Designing a minibinder against a Bacillaceae acetyltransferase

A tryptophan on one of the target's helices was the landmark of this site on a Bacillaceae acetyltransferase. Around it lay a helical phenylalanine, basic side chains, a glycine-rich loop and several strands. The starting design, a 70-residue minibinder, met this surface mainly with its N-terminus and its first and third helices. All structures were computed, and every effect reported here rests on a prediction of interface quality rather than a measurement.

Target sequence: METTRTILRPYTQEDEDFLFHMVKEPEMVRYIGDGKPKDRDGTRRFLQWIMRAYAEDERNGLMIILHKDSGQRIGHAGLVPQVVEGQQEMEVGYWIWKEYWRKGYATEIAESLVRRGRARGISRLIALIHHENLPSISVAEKIGMVYEKEVVVNNKKVCLYALKTRD

Starting binder sequence: MSNQFLDMESFLKNPKNREAFDSISKRIKEKGFRLTIFDYYRIFQVLFENKGSEEELYQKALEAIRKAHA

That tryptophan, target W49, was surrounded by binder F5, M8, I37, Y40 and Y41. Each round made one or more swaps in the reference, meaning the best binder so far, and was compared with it.

The first round combined F5M, D7Y, S10Q and F44M, for a large predicted loss. Binder M5 reached target I50 and V80 but left R45, while Y7 gave up the aspartate's salt bridge to target K156 and hydrogen bond to N154. Q10 engaged target D34 more fully, and M44 only grazed N154. Losing the charge pair may have mattered, but no single swap could be blamed.

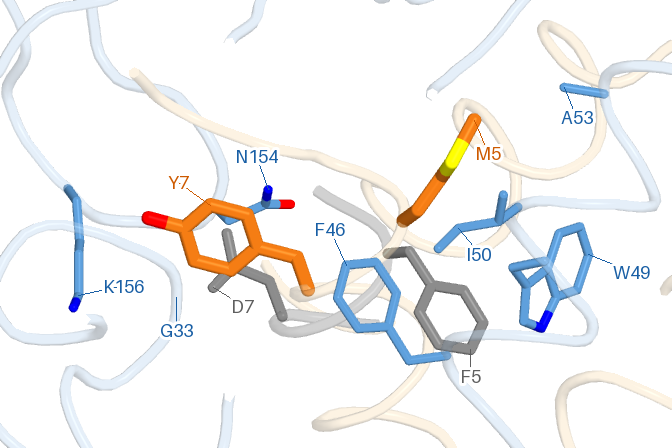
F5M and D7Y near target F46, W49, N154 and K156, with old side chains gray, new ones orange and target residues blue. In every panel, a dashed line is a polar contact in that particular model; the text counts only contacts that most of the models share.

Round 2 tried I37L alone, and the modelled interface deteriorated sharply. Isoleucine, on the binder's third helix, had rested against target W49, R52, A53, E56 and P81. Leucine lost the packing with R52 and E56, and binder Y41 came away from W49. Moving the side-chain branch outward by a carbon apparently disturbed the fit.

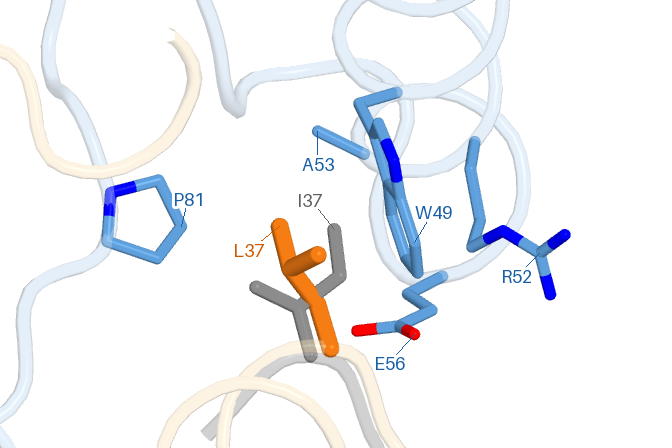
I37L among target W49, R52, A53, E56 and P81.

Round 3 paired S2D with F38Y and was predicted to bind more tightly. Binder Y38 kept the ring's contacts with target P81, Q82, V83 and Q88 and added a hydrogen bond to the E89 backbone, plausibly through its hydroxyl. D2, like the serine, only brushed the target. Both swaps were carried forward, with the credit undivided.

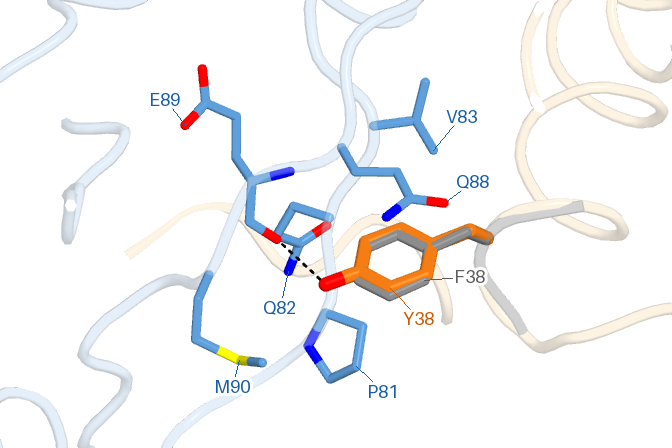
F38Y beside target P81, Q82, V83, Q88 and E89.

L6W, in round 4, brought a predicted gain. Leucine on the binder's first helix had touched target I32, K38 and F46, and tryptophan extended that reach to V23 and G42. The larger ring probably filled a mostly hydrophobic hollow more completely. W6 joined the reference.

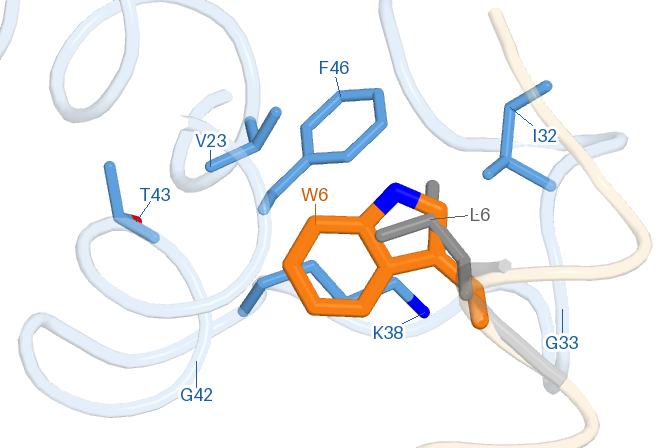
L6W among target V23, I32, K38, G42 and F46.

Round 5 made Q4N and I37L, which together were predicted to impair binding. The shorter N4 exchanged packing against target Q82 and V153 for a hydrogen bond to N154. Binder L37 held on to target R52 and E56 this time but lost P81. Given round 2, leucine was the likelier culprit.

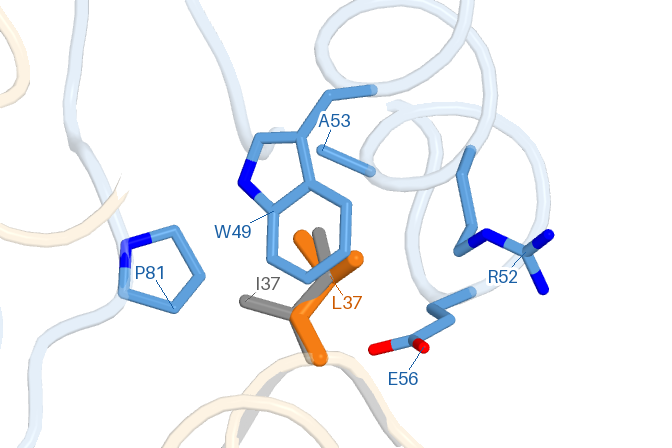
I37L with target W49, R52, A53, E56 and P81.

In round 6, with N3L, Q4N, E9D and Y41Q, the modelled interface improved. Binder L3 traded asparagine's hydrogen bonds for hydrophobic contact with target I32 and F46, and N4 again bonded to N154. D9 formed salt bridges with target K38 and R45, where glutamate had paired only with R45. Q41 gave up tyrosine's hydrogen bond to target W49 but bonded to the backbone of P81 and V83. All four entered the reference, their separate contributions unresolved.

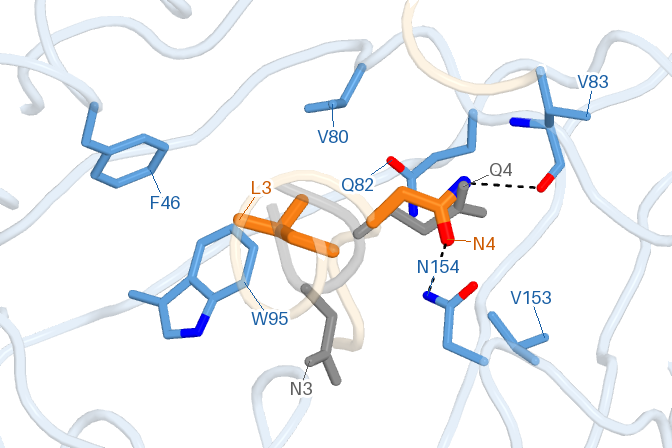
Q4N and N3L near target F46, Q82, V83, V153 and N154.

The L3I and N4V variant of round 7 underperformed in silico. Binder I3 left target I32 and F46 for V153, while V4, lacking an amide side chain, merely leaned on Q82 without the hydrogen bonds to Q82, V83 and N154. Either change could have unsettled the binder's N-terminus.

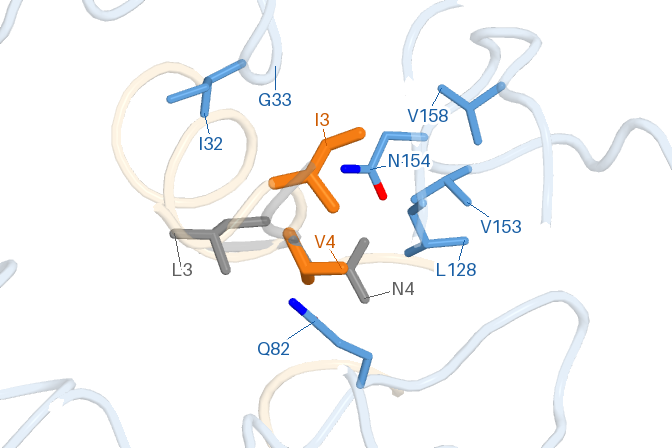
L3I and N4V near target I32, Q82, V153 and N154.

Round 8 tested D7E and left predicted binding essentially unchanged. Glutamate lost the hydrogen bonds to target N154 and the D34 backbone, but kept the K156 salt bridge and no longer crowded D34's negative charge. Charge seemed more important than length here. The reference retained D7.

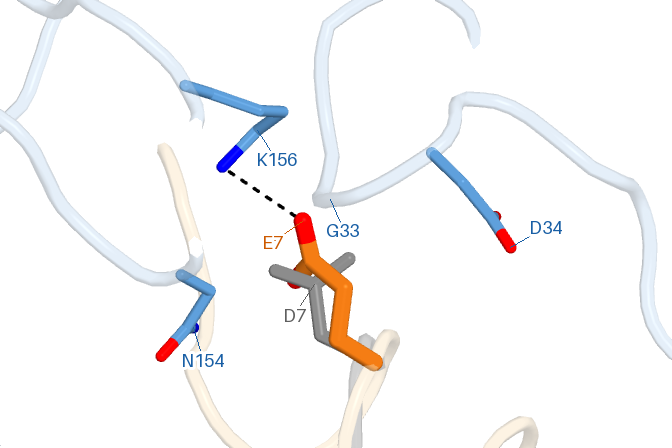
D7E beside target G33, D34, N154 and K156.

Round 9 brought together W6D, Y40M, Q41F and F48H and was predicted to bind far more weakly. The variant could not be placed reliably on the target, so its contacts were unknown. It put a charge where binder W6 had met hydrophobic residues and removed the amide that Q41 offered the target backbone, either of which could have been costly.

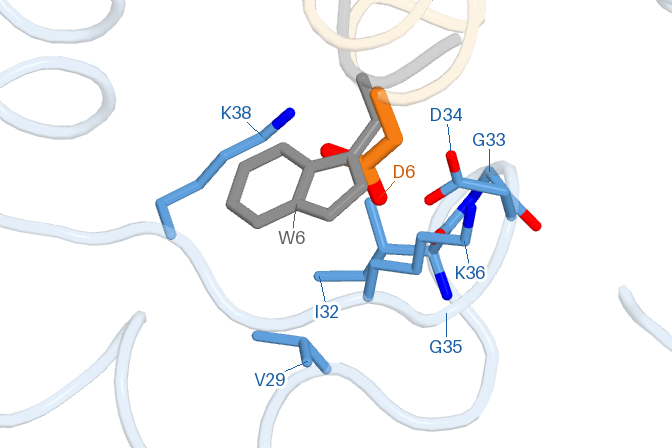
W6D near target V29, I32, G33 and K38, with the variant laid onto the earlier design's pose.

F48S made no appreciable difference in silico in round 10. The binder's phenylalanine had lain against target N154 and N155, whereas serine just skimmed N155. A ring against these polar loop residues apparently contributed little, though F48 stayed in the reference.

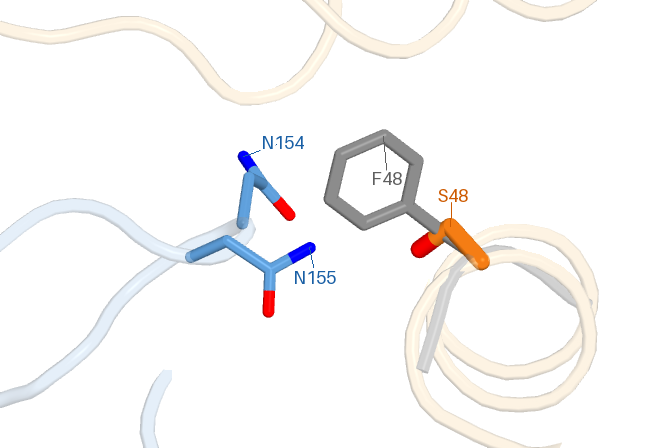
F48S beside target N154 and N155.

With N4Y in round 11 came a large predicted loss. Tyrosine turned to target W49, abandoning the hydrogen bonds to Q82, V83 and N154, and binder D2 lost its own to G33, Q82 and L128. The bulky ring probably could not fit the polar niche that asparagine had occupied.

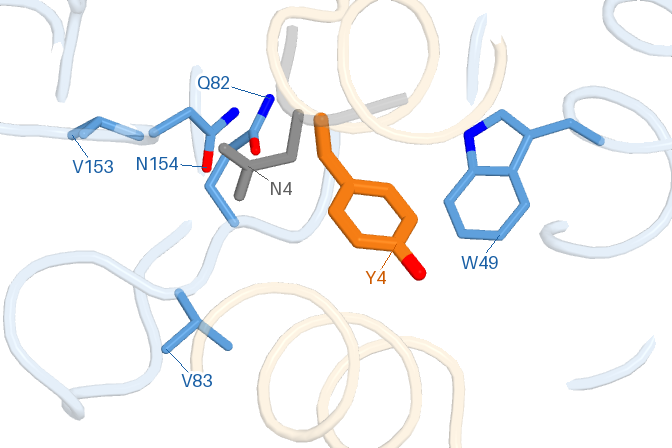
N4Y among target W49, Q82, V83, V153 and N154.

Round 12 joined I37L to F44M, and the modelled interface deteriorated. Binder L37 picked up target R52 but lost P81, while M44 made only faint contact with N154, where phenylalanine had rested. The result agreed with the earlier leucine variants and left methionine's own effect unsettled.

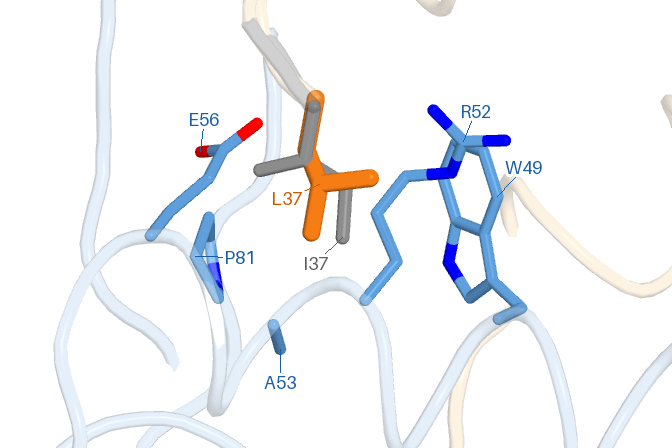
I37L next to target W49, R52, A53, E56 and P81.

D7M and Y38F, the swaps of round 13, were predicted to weaken binding. Binder M7 lay along target K156 but could not form the salt bridge, and F38 kept its packing without the hydrogen bond to the E89 backbone. Both removed a polar group with a partner, so either might have accounted for the loss.

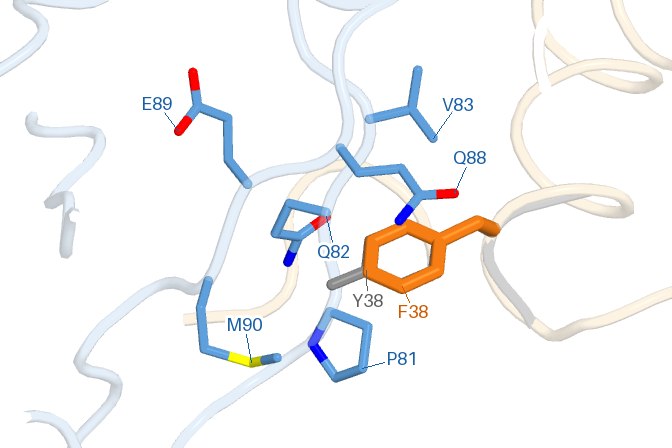
Y38F beside target P81, Q82, V83, Q88 and E89.

In round 14, T36N was predicted to bind about as well as the reference. Both side chains, in the loop before the binder's third helix, had only glancing contact with target E56, so little was probably at stake. The swap was not kept.

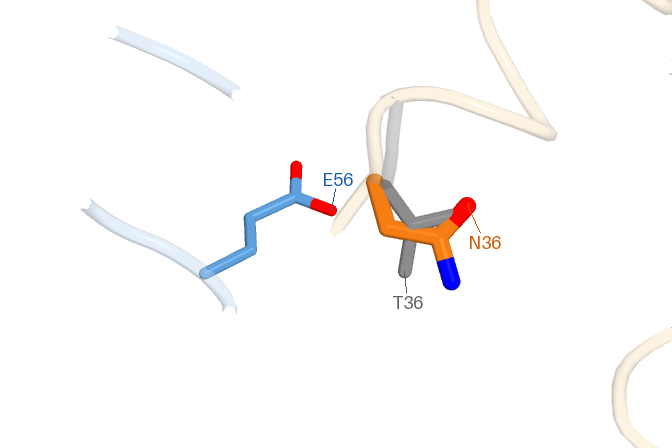
T36N near target E56.

Round 15 introduced D9Q, which was predicted to impair binding severely. Aspartate had formed salt bridges with target K38 and R45, while neutral glutamine simply lay against R45. Binder D2 also lost hydrogen bonds. As the swap stood alone, it suggested that this basic patch needed an acidic partner.

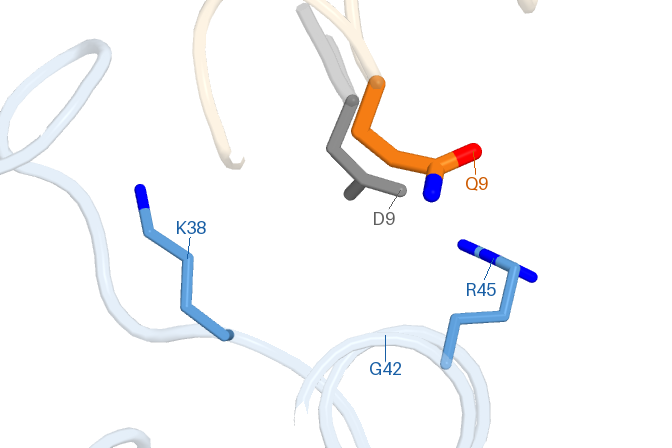
D9Q near target K38, G42 and R45.

F5W, in round 16, gave neither a predicted gain nor a loss. Tryptophan preserved the contacts with target R45, F46 and W49 and added K38, while binder Q41 slipped off W49. Either aromatic ring seemed adequate, and the reference kept F5.

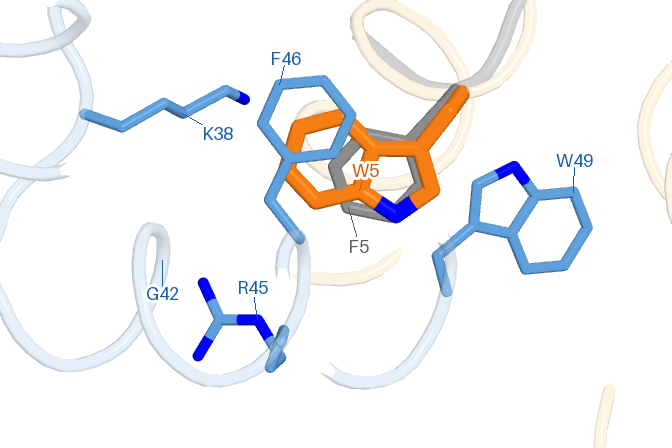
F5W among target K38, R45, F46 and W49.

The W6F and Y38Q variant of round 17 underperformed by a wide margin in silico. In the reference, binder W6 also touched target V29 and G33 and hydrogen-bonded to the K36 backbone. Phenylalanine, smaller and without the indole NH, lost these interactions. Binder Q38 bonded to the target's Q82 backbone instead of E89's and offered no ring, so both positions may have suffered.

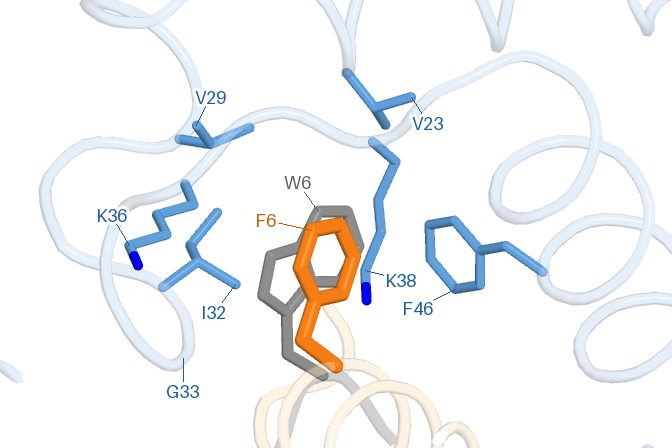
W6F among target V23, V29, I32, G33, K36 and F46.

Round 18 combined W6F, D7M, Y38F and E49A, for a predicted loss. Much of the packing survived, but binder F6 lacked the hydrogen bond to target K36, M7 the salt bridge to K156, and F38 the bond to E89. Binder position 49 made no consistent target contact in either form. The missing polar interactions offered a likely explanation, though none was isolated.

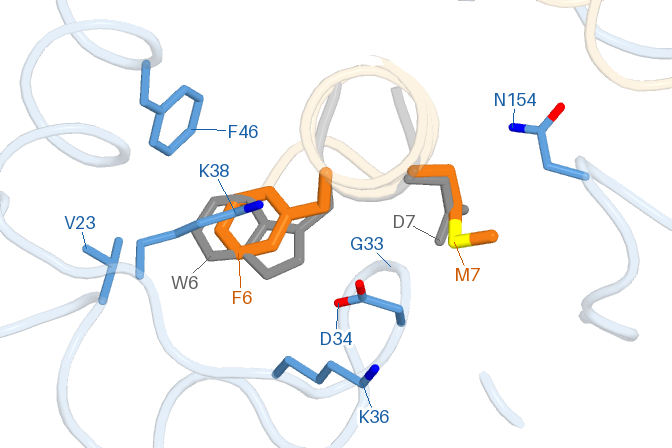
W6F and D7M near target V23, D34, K36, F46 and N154.

The best design overall was the reference from round 6, carrying S2D, N3L, Q4N, L6W, E9D, F38Y and Y41Q. Its interface was modelled with confidence, and it was predicted to bind far more tightly than the start.

Final binder sequence: MDLNFWDMDSFLKNPKNREAFDSISKRIKEKGFRLTIYDYQRIFQVLFENKGSEEELYQKALEAIRKAHA

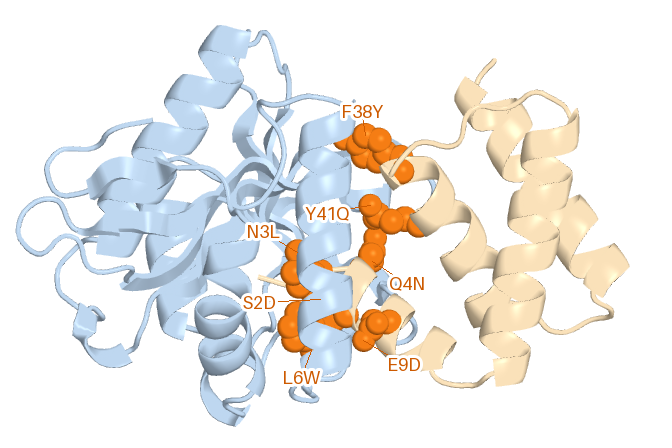
The final complex, with the target pale blue, the binder pale orange and side chains that differ from the start as orange spheres.

The predictions favored a binder with close-fitting hydrophobic anchors bordered by matched polar groups. On the first helix, that meant tryptophan at position 6 against target V23, I32 and F46, and phenylalanine or tryptophan at 5 against F46 and W49. They favored an acid at binder position 9 for target K38 and R45, either acid at 7 for K156, and a small amide at 4 for V83 and N154. On the third helix, isoleucine was preferred at 37, beside target W49 and P81.

Binder D2, L3, Y38 and Q41 had less direct support, having arrived in combinations, but their modelled contacts suggested keeping hydrogen-bonding groups along the target's exposed backbone and a hydrophobe near I32. Binder positions 36 and 48 tolerated the swaps tried. The clearest things to avoid were leucine at 37, a bulky ring at 4 and a neutral residue at 9, with weaker evidence against shrinking W6 or removing the charge at 7.